A minibinder against Hyphomicrobiales dihydroorotate dehydrogenase

The starting design is a helical minibinder of 92 residues that rests its first, fourth and fifth helices and its C-terminal tail against the target, dihydroorotate dehydrogenase from Hyphomicrobiales.

Target sequence: MTTPDLIYKIATEAAYAPARHASAFAGMPIDAADGYIHFSTATQLAETLRLHFAGQSGLVILGVRTAGLGENLVWEASRGGALFPHLYGGPLPASAIAFEAKVDVAADGSCTLPEAVR

Starting design: QLKEPSREDYEAWRAINRVLYAGELTPEQAAELRRLAKKSPYAREILRVLERLGGASPAGKRELLREARELARRDFGPYRNEFLRKYSKSPY

Structure prediction before any mutation:
Amino acid sequence: MTTPDLIYKIATEAAYAPARHASAFAGMPIDAADGYIHFSTATQLAETLRLHFAGQSGLVILGVRTAGLGENLVWEASRGGALFPHLYGGPLPASAIAFEAKVDVAADGSCTLPEAVR
Amino acid sequence: QLKEPSREDYEAWRAINRVLYAGELTPEQAAELRRLAKKSPYAREILRVLERLGGASPAGKRELLREARELARRDFGPYRNEFLRKYSKSPY
Repeated sequence: MTTPDLIYKIATEAAYAPARHASAFAGMPIDAADGYIHFSTATQLAETLRLHFAGQSGLVILGVRTAGLGENLVWEASRGGALFPHLYGGPLPASAIAFEAKVDVAADGSCTLPEAVR
Repeated sequence: QLKEPSREDYEAWRAINRVLYAGELTPEQAAELRRLAKKSPYAREILRVLERLGGASPAGKRELLREARELARRDFGPYRNEFLRKYSKSPY
């Protein structure tokens, strides 16, 4: 597997807002509970939103550059046995965040992904 | 060096990852890891490193955390996908 240029973090606006003025983003509560920051690839993102974020508004998608995250970015089995990107070893550096984009997920789990998601 | 990864090995790995994520070891986490180390031998070496966090300078903490991450990768890393497939309840 080649490492994609971008991976994607789902966050709430409330959790992410302080990080806009900080050097790093500490992740979401599920990340602390699991011990690593959860990401999705572009092809994994819609299903994660549908299955786990249905009916939620106030979400933001962070586009994150994989270059520079180093060996702490690993690809591990998760939903359905597929490999998902997980970041160990600390907060997500603000310098790795390429963009943010708002998303709302309808009650049925559908959403329009930001056009920057590839 | 795990002979056959167990649920206790998975739980120890999870507990260690939560400590590494937070960068600190609370008394409650230390007690949990001591219990798990009775059935997960590699957790004991890692716990000894983590127990030194409370007395370390900021630079010392960074080095201790790096050491603990290296040990966890060495000792649990080869089994991470098996652990996650067998035992993980993560929604993702």

On the binder's first helix, Arg14 forms a salt bridge with target Asp34, while Asn17, Arg18 and Tyr21 cover the surface nearby. The fourth helix reaches target Glu71 and Gly89, and the fifth lies against the strand carrying target Glu76 and Ala77. The tail ends in Tyr92, beside target His38 and His52. All structures and effects of swaps described here are computed predictions, not measurements. Each round starts from the parent, meaning the best design so far, and swaps always refer to binder residues.

In round 1, the p.Tyr92Ala change is predicted to hurt binding severely. The parent's terminal tyrosine nestles among target Ile30, His38, Thr48, His52 and Phe53, with its backbone hydrogen-bonded to target Ser78 and Arg79. The variant cannot be placed reliably on the target, probably because a methyl group leaves most of that pocket empty.

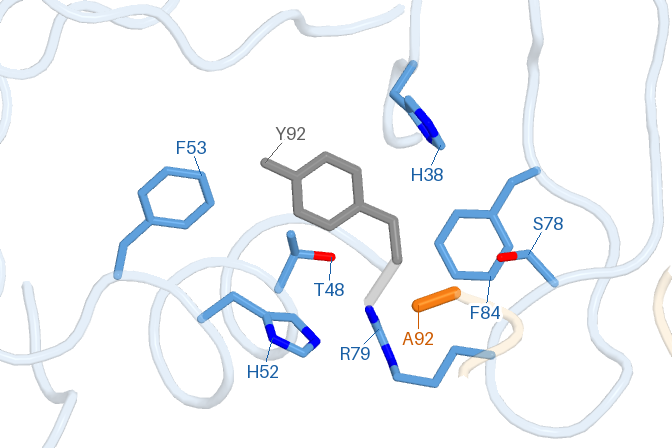
The p.Tyr92Ala variant laid onto the parent's pose, with the old side chain in gray, the new one in orange, and target residues including His38, His52 and Phe53 in blue. Only one of the repeated predictions is pictured each time, with dashes for its possible hydrogen bonds; a bond that most other predictions lack is treated as absent in the text.

Per the model, p.Arg85Ser/p.Pro91Lys in round 2 probably lowers affinity a great deal. In the parent, Arg85 on the fifth helix leans on target Ala77, and Pro91 in the tail touches target His52 and hydrogen-bonds to it through the backbone. No dependable arrangement emerges for the variant, and this round alone cannot divide the blame.

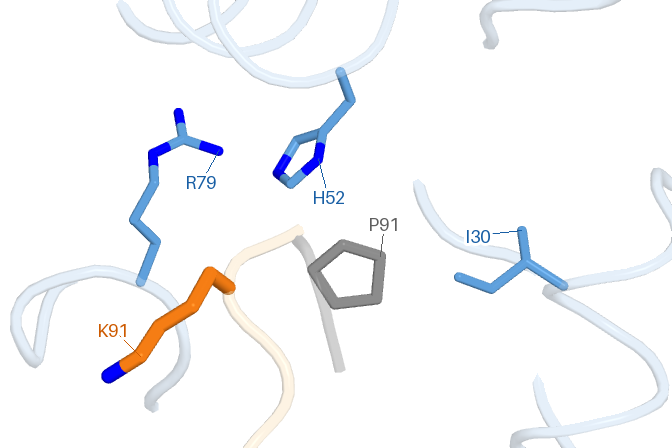
The p.Pro91Lys swap with target Ile30, His52 and Arg79.

As a result of p.Asn81Ser in round 3, predicted affinity is lost. Asn81, on the fifth helix, rests against target Ala77 and hydrogen-bonds to its backbone. Serine only grazes that residue and seems too short to make the bond. Binder Leu84 also leaves target Ala77, and binder Arg73 loses its salt bridge to target Glu71.

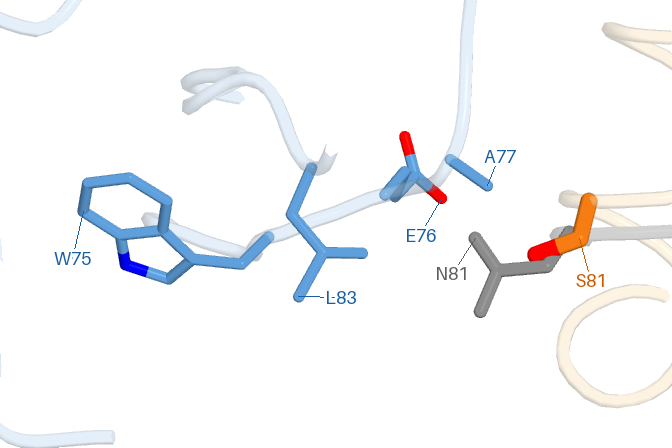
The p.Asn81Ser swap with target Trp75, Glu76, Ala77 and Leu83.

In round 4, the p.Tyr21Phe/p.Asn81Ser change is expected to hurt binding. Without the hydroxyl, Phe21 gives up the hydrogen bond to the backbone of target Ala26, though its ring still lies against target Asp31, Ala32, Tyr36 and Ile37. Ser81 again scarcely reaches target Ala77. Since the serine causes a similar setback alone, the phenylalanine may cost little.

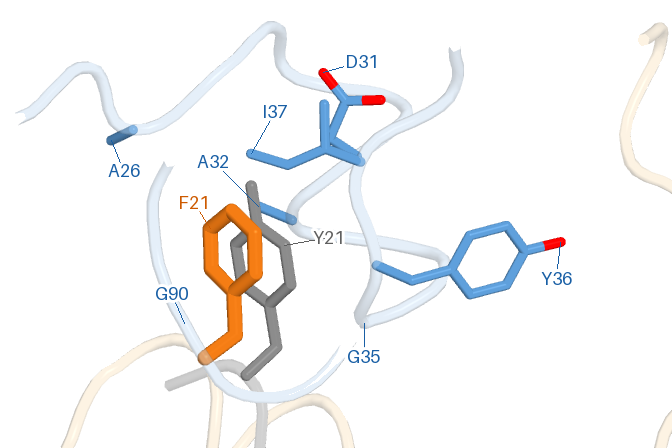
The p.Tyr21Phe swap with target Ala26, Asp31, Ala32, Tyr36 and Ile37.

Per the model, p.Pro91Arg in round 5 probably leaves affinity about the same, and the parent stays. Arginine keeps the backbone hydrogen bond to target His52 but lacks proline's packing there. Hydrogen bonds from binder Arg14 to target Ala33 and from binder Tyr92 to target Ser78 also disappear. The proline ring appears dispensable.

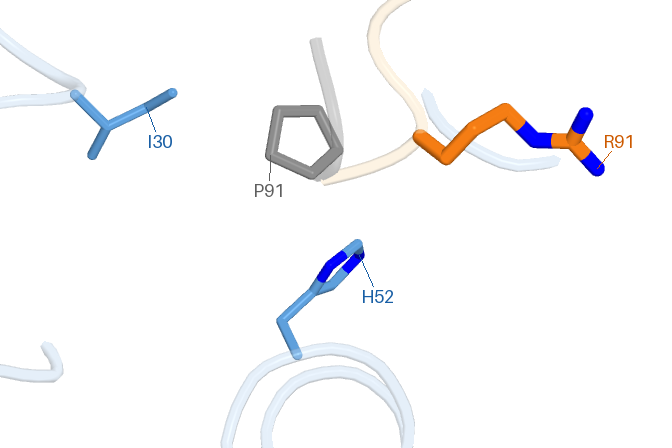
The p.Pro91Arg swap with target Ile30 and His52.

With p.Arg85Ser alone in round 6, modelled affinity is lost. The long arginine reaches target Ala77, whereas serine makes no lasting contact, and binder Leu84 slips off that alanine too. The drop is smaller than in round 2, which suggests that Lys91 adds to the damage in that pairing.

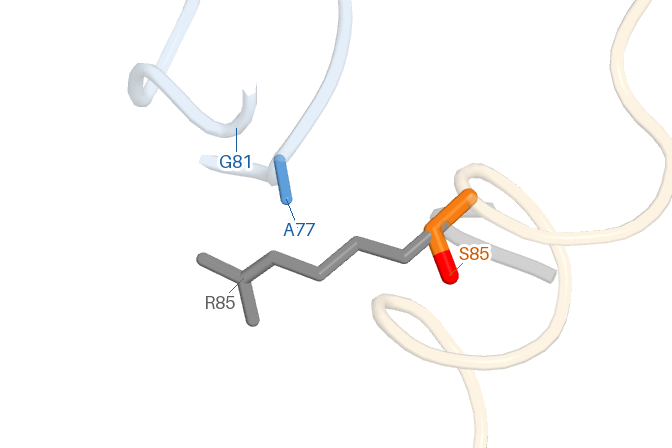
The p.Arg85Ser swap with target Ala77 and Gly81.

In round 7, the p.Arg85Tyr change is predicted to hurt binding. The variant's placement is uncertain, so nothing shows whether the ring takes over the contact with target Ala77. With both a small and a bulky replacement faring worse, arginine's flexible reach or its charge may be what suits this spot.

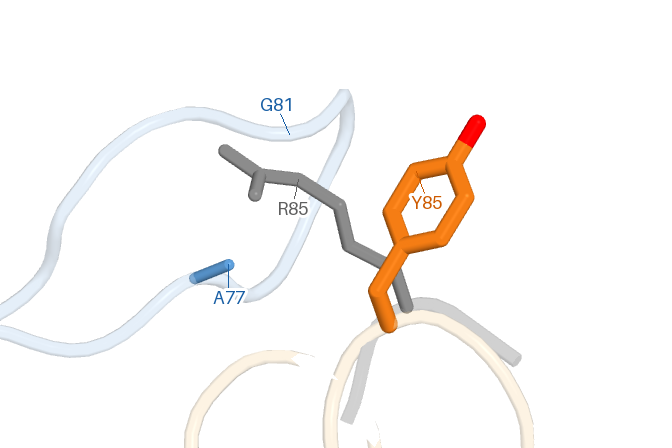
The p.Arg85Tyr swap with target Ala77 and Gly81.

Per the model, p.Pro91Asn in round 8 probably boosts affinity, and the variant becomes the parent. Asn91 retains the backbone hydrogen bond to target His52 without proline's packing. Elsewhere, binder Trp13 meets target Tyr88, while binder Asn81 packs less against target Ala77 and binder Tyr92 loses its bond to target Ser78. These contacts do not explain the gain, as the Trp13 contact also appears in poorer variants.

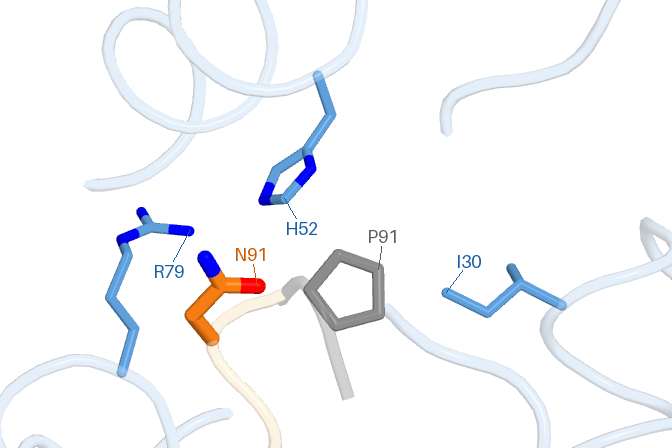
The p.Pro91Asn swap with target Ile30, His52 and Arg79.

As a result of p.Arg80Asn in round 9, much predicted affinity is lost. Arg80, on the fifth helix, lies across target Val74 and Glu76 and pairs with the glutamate's negative charge. The shorter, neutral asparagine cannot form that salt bridge, and the complex is no longer well defined. This parent seems to depend on the arginine.

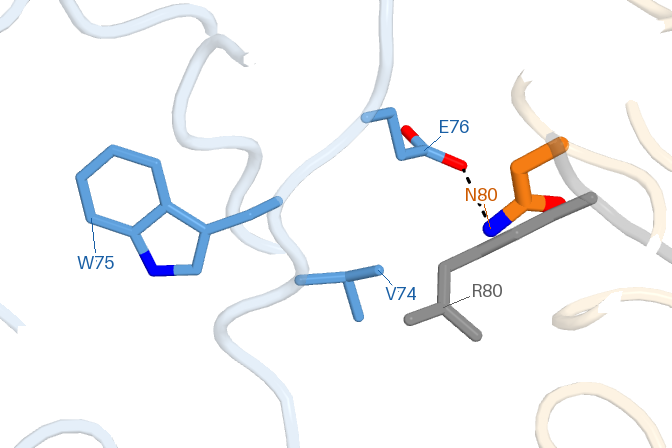
The p.Arg80Asn swap with target Val74, Trp75 and Glu76.

In round 10, the p.Asn91Ser change is roughly neutral for predicted binding, so Asn91 stays. Serine preserves the backbone bond to target His52 and adds a side-chain bond to it, along with a backbone bond to target Arg79. Extra hydrogen bonds may bring little when they merely replace bonds to water.

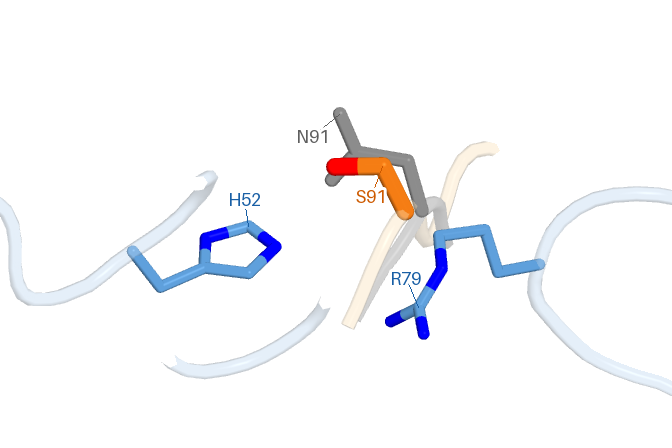
The p.Asn91Ser swap with target His52 and Arg79.

Per the model, p.Arg69Ile/p.Asn81Tyr in round 11 probably lowers affinity sharply. In the parent, Arg69 on the fourth helix touches target Gly89, and Asn81 bonds to the backbone of target Ala77. The variant finds no convincing fit. Losing Asn81 is a plausible cause given round 3, but neither swap is tried alone.

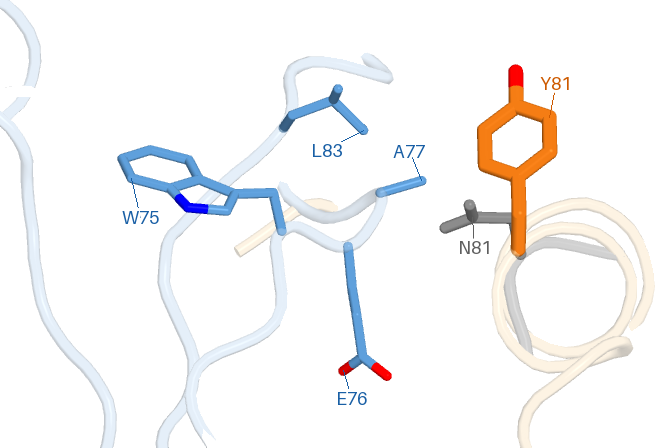
The p.Asn81Tyr swap, with the variant laid onto the parent's pose, beside target Trp75, Glu76, Ala77 and Leu83.

Following p.Leu84Glu in round 12, computed affinity is lost. Leu84, on the fifth helix, rests against target Glu76. Its replacement touches target Ala77 but brings a negative charge close to that glutamate, so repulsion is the likely cost. Binder Arg85 also loses contact with target Ala77.

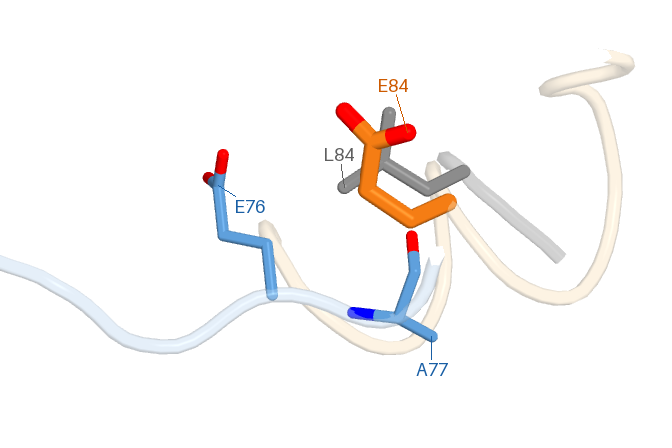
The p.Leu84Glu swap with target Glu76 and Ala77.

In round 13, the p.Tyr21Phe/p.Arg69Asn change is predicted to help binding, and both swaps pass into the parent. Phe21 trades the hydrogen bond to target Ala26 for packing against it and also reaches target Gly90. Where Arg69 touched target Gly89, Asn69 hydrogen-bonds to target Asn72. Binder Arg18 gains a bond to the backbone of target Ala33, although binder Asn81 and Arg85 lose their hold on target Ala77. The new polar pairing may contribute, but the credit belongs to the two swaps together.

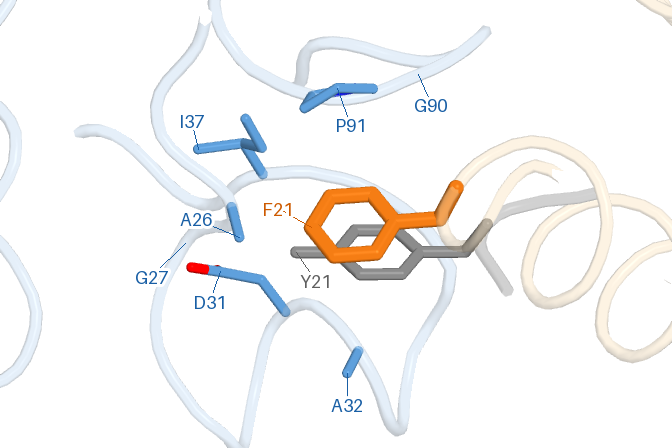
The p.Tyr21Phe swap with target Ala26, Asp31, Ala32, Ile37 and Gly90.

Per the model, p.Leu20Thr/p.Phe21Arg in round 14 probably lowers affinity steeply. On the parent's first helix, Leu20 only brushes target Gly89 and Gly90, while Phe21 sits among target Ala26, Ala32 and Ile37. The variant has no reliable placement. Putting a charge into that largely nonpolar patch is the likelier problem, though the threonine may add to it.

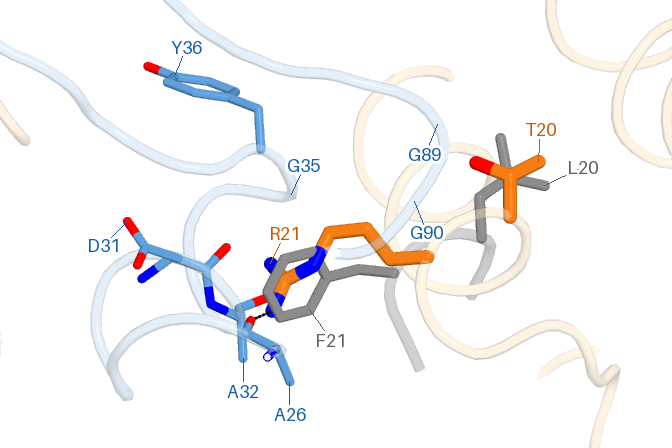
The p.Leu20Thr/p.Phe21Arg swaps with target Ala26, Asp31, Ala32, Gly89 and Gly90.

As a result of p.Leu20Ile/p.Arg80Asn in round 15, predicted affinity is gained, and both swaps are carried forward. Ile20 settles against target Gly89, which leucine hardly reached, and Asn80 replaces the salt bridge to target Glu76 with a hydrogen bond. Binder Arg73 bonds to target Asn72, and binder Asn81 and Arg85 recover their contacts with target Ala77. The contrast with round 9 suggests that Asn80 needs support from Ile20, from the round 13 swaps, or from both.

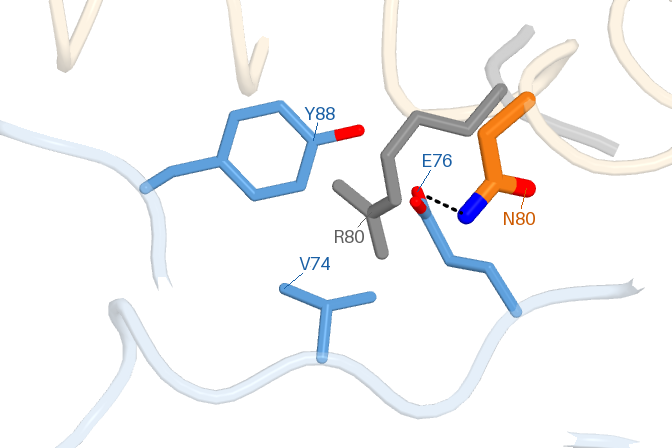
The p.Arg80Asn swap with target Val74, Glu76 and Tyr88.

In round 16, the p.Arg18Trp change is expected to hurt binding badly. Arg18, on the first helix, lies over target Ala33 and hydrogen-bonds to its backbone. With tryptophan the binder's position becomes uncertain, perhaps because a broad, rigid ring cannot follow the path of the slender arginine.

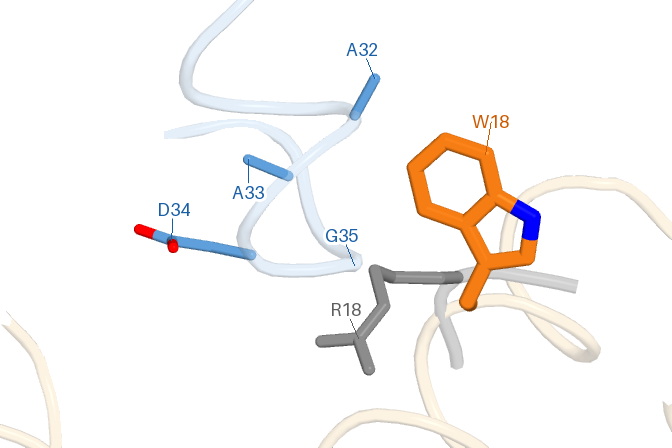
The p.Arg18Trp swap with target Ala32, Ala33, Asp34 and Gly35.

Per the model, p.Ile20Leu/p.Asn69Leu in round 17 probably lowers affinity greatly. Leu20 fails to keep isoleucine's contact with target Gly89. Leu69 touches that glycine, as Asn69 does in the parent, but cannot hydrogen-bond to target Asn72. Either loss could matter. Binder Leu20 and Asn80 also occur together in round 9, which fits the idea that Ile20 supports Asn80 without proving it.

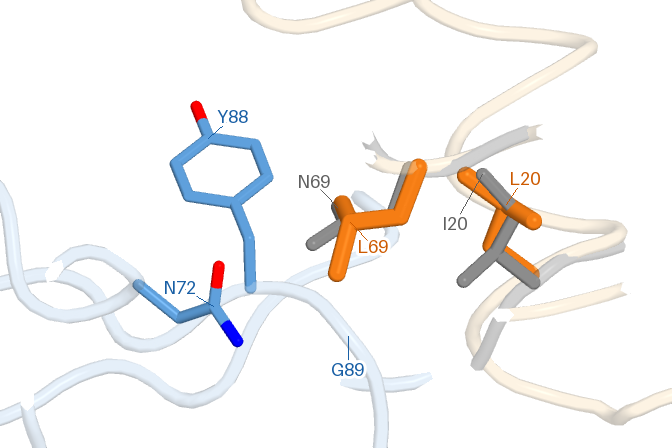
The p.Ile20Leu/p.Asn69Leu swaps with target Asn72, Tyr88 and Gly89.

With p.Ile20Gly/p.Ser90Glu in round 18, a large share of modelled affinity is lost. Glycine removes the side chain that meets target Gly89 and may loosen the first helix. In the tail, glutamate adds bulk and charge where Ser90 only skims target His38 and Ser78. No trustworthy complex results, and the two effects cannot be separated.

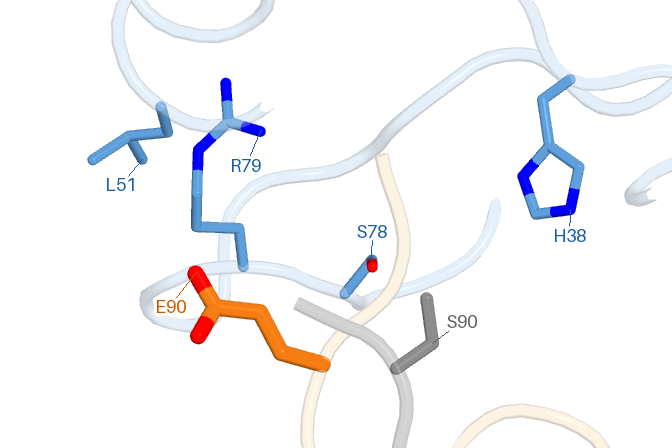
The p.Ser90Glu swap with target His38, Leu51, Ser78 and Arg79.

In round 19, the p.Arg14Tyr/p.Tyr92Asp change is predicted to hurt binding heavily. Tyr14 still touches target Asp34 but cannot form arginine's salt bridge. Asp92 hydrogen-bonds to target His38, Ser78 and His86, yet gives up the ring's packing against target Ile30, Thr48 and Phe53. Both swaps may contribute, and the new polar contacts apparently do not repay the losses.

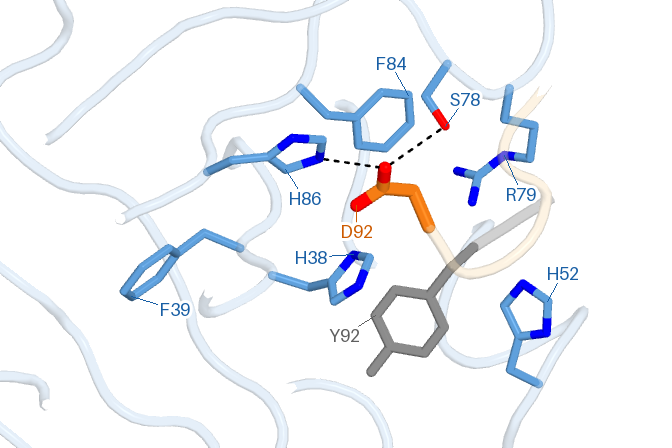
The p.Tyr92Asp swap with target His38, His52, Ser78, Arg79, Phe84 and His86.

The best design overall comes from round 15 and carries p.Leu20Ile/p.Tyr21Phe/p.Arg69Asn/p.Arg80Asn/p.Pro91Asn. It is predicted to bind far better than the starting design, and its interface is modelled with confidence.

Final design: QLKEPSREDYEAWRAINRVIFAGELTPEQAAELRRLAKKSPYAREILRVLERLGGASPAGKRELLREANELARRDFGPYNNEFLRKYSKSNY

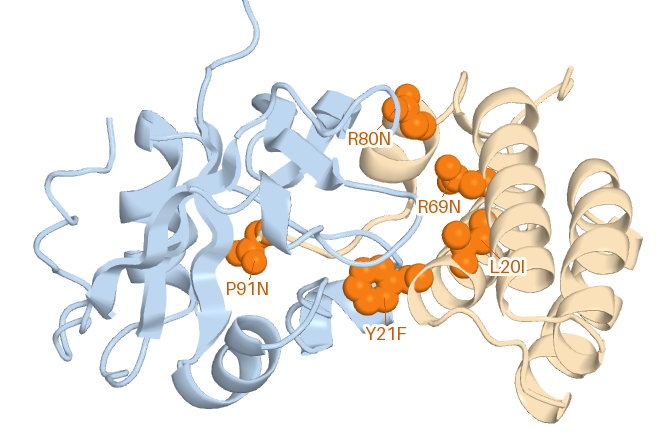
The whole final complex, with the target in pale blue, the binder in pale orange, and side chains that differ from the start as orange spheres.

Against this target, the predictions favor a binder with two aromatic anchors: Tyr92 in the pocket lined by target Ile30, His38, His52 and Phe53, and a ring at position 21 against target Ala32 and Ile37. Along the first helix, the favored design keeps Arg14 and Arg18 facing target Asp34 and Ala33, Trp13 and Asn17 on target Tyr88, and a branched Ile20 on target Gly89. Short amides suit binder positions 69 and 81, where they hydrogen-bond to target Asn72 and Ala77, and a small polar residue suits position 91. Opposite target Glu76 and Ala77, the predictions prefer an uncharged Leu84, a long Arg85 and a hydrogen-bond donor at position 80, where asparagine is favored only in the company of Ile20, Phe21 and Asn69. The preferences at binder positions 14, 20, 21 and 69 rest on paired swaps and are less certain.

The predictions argue against removing either aromatic anchor, placing an acid beside target Glu76, shortening binder residue 81 or 85 to serine, and replacing binder Arg18 or Arg85 with a bulky ring.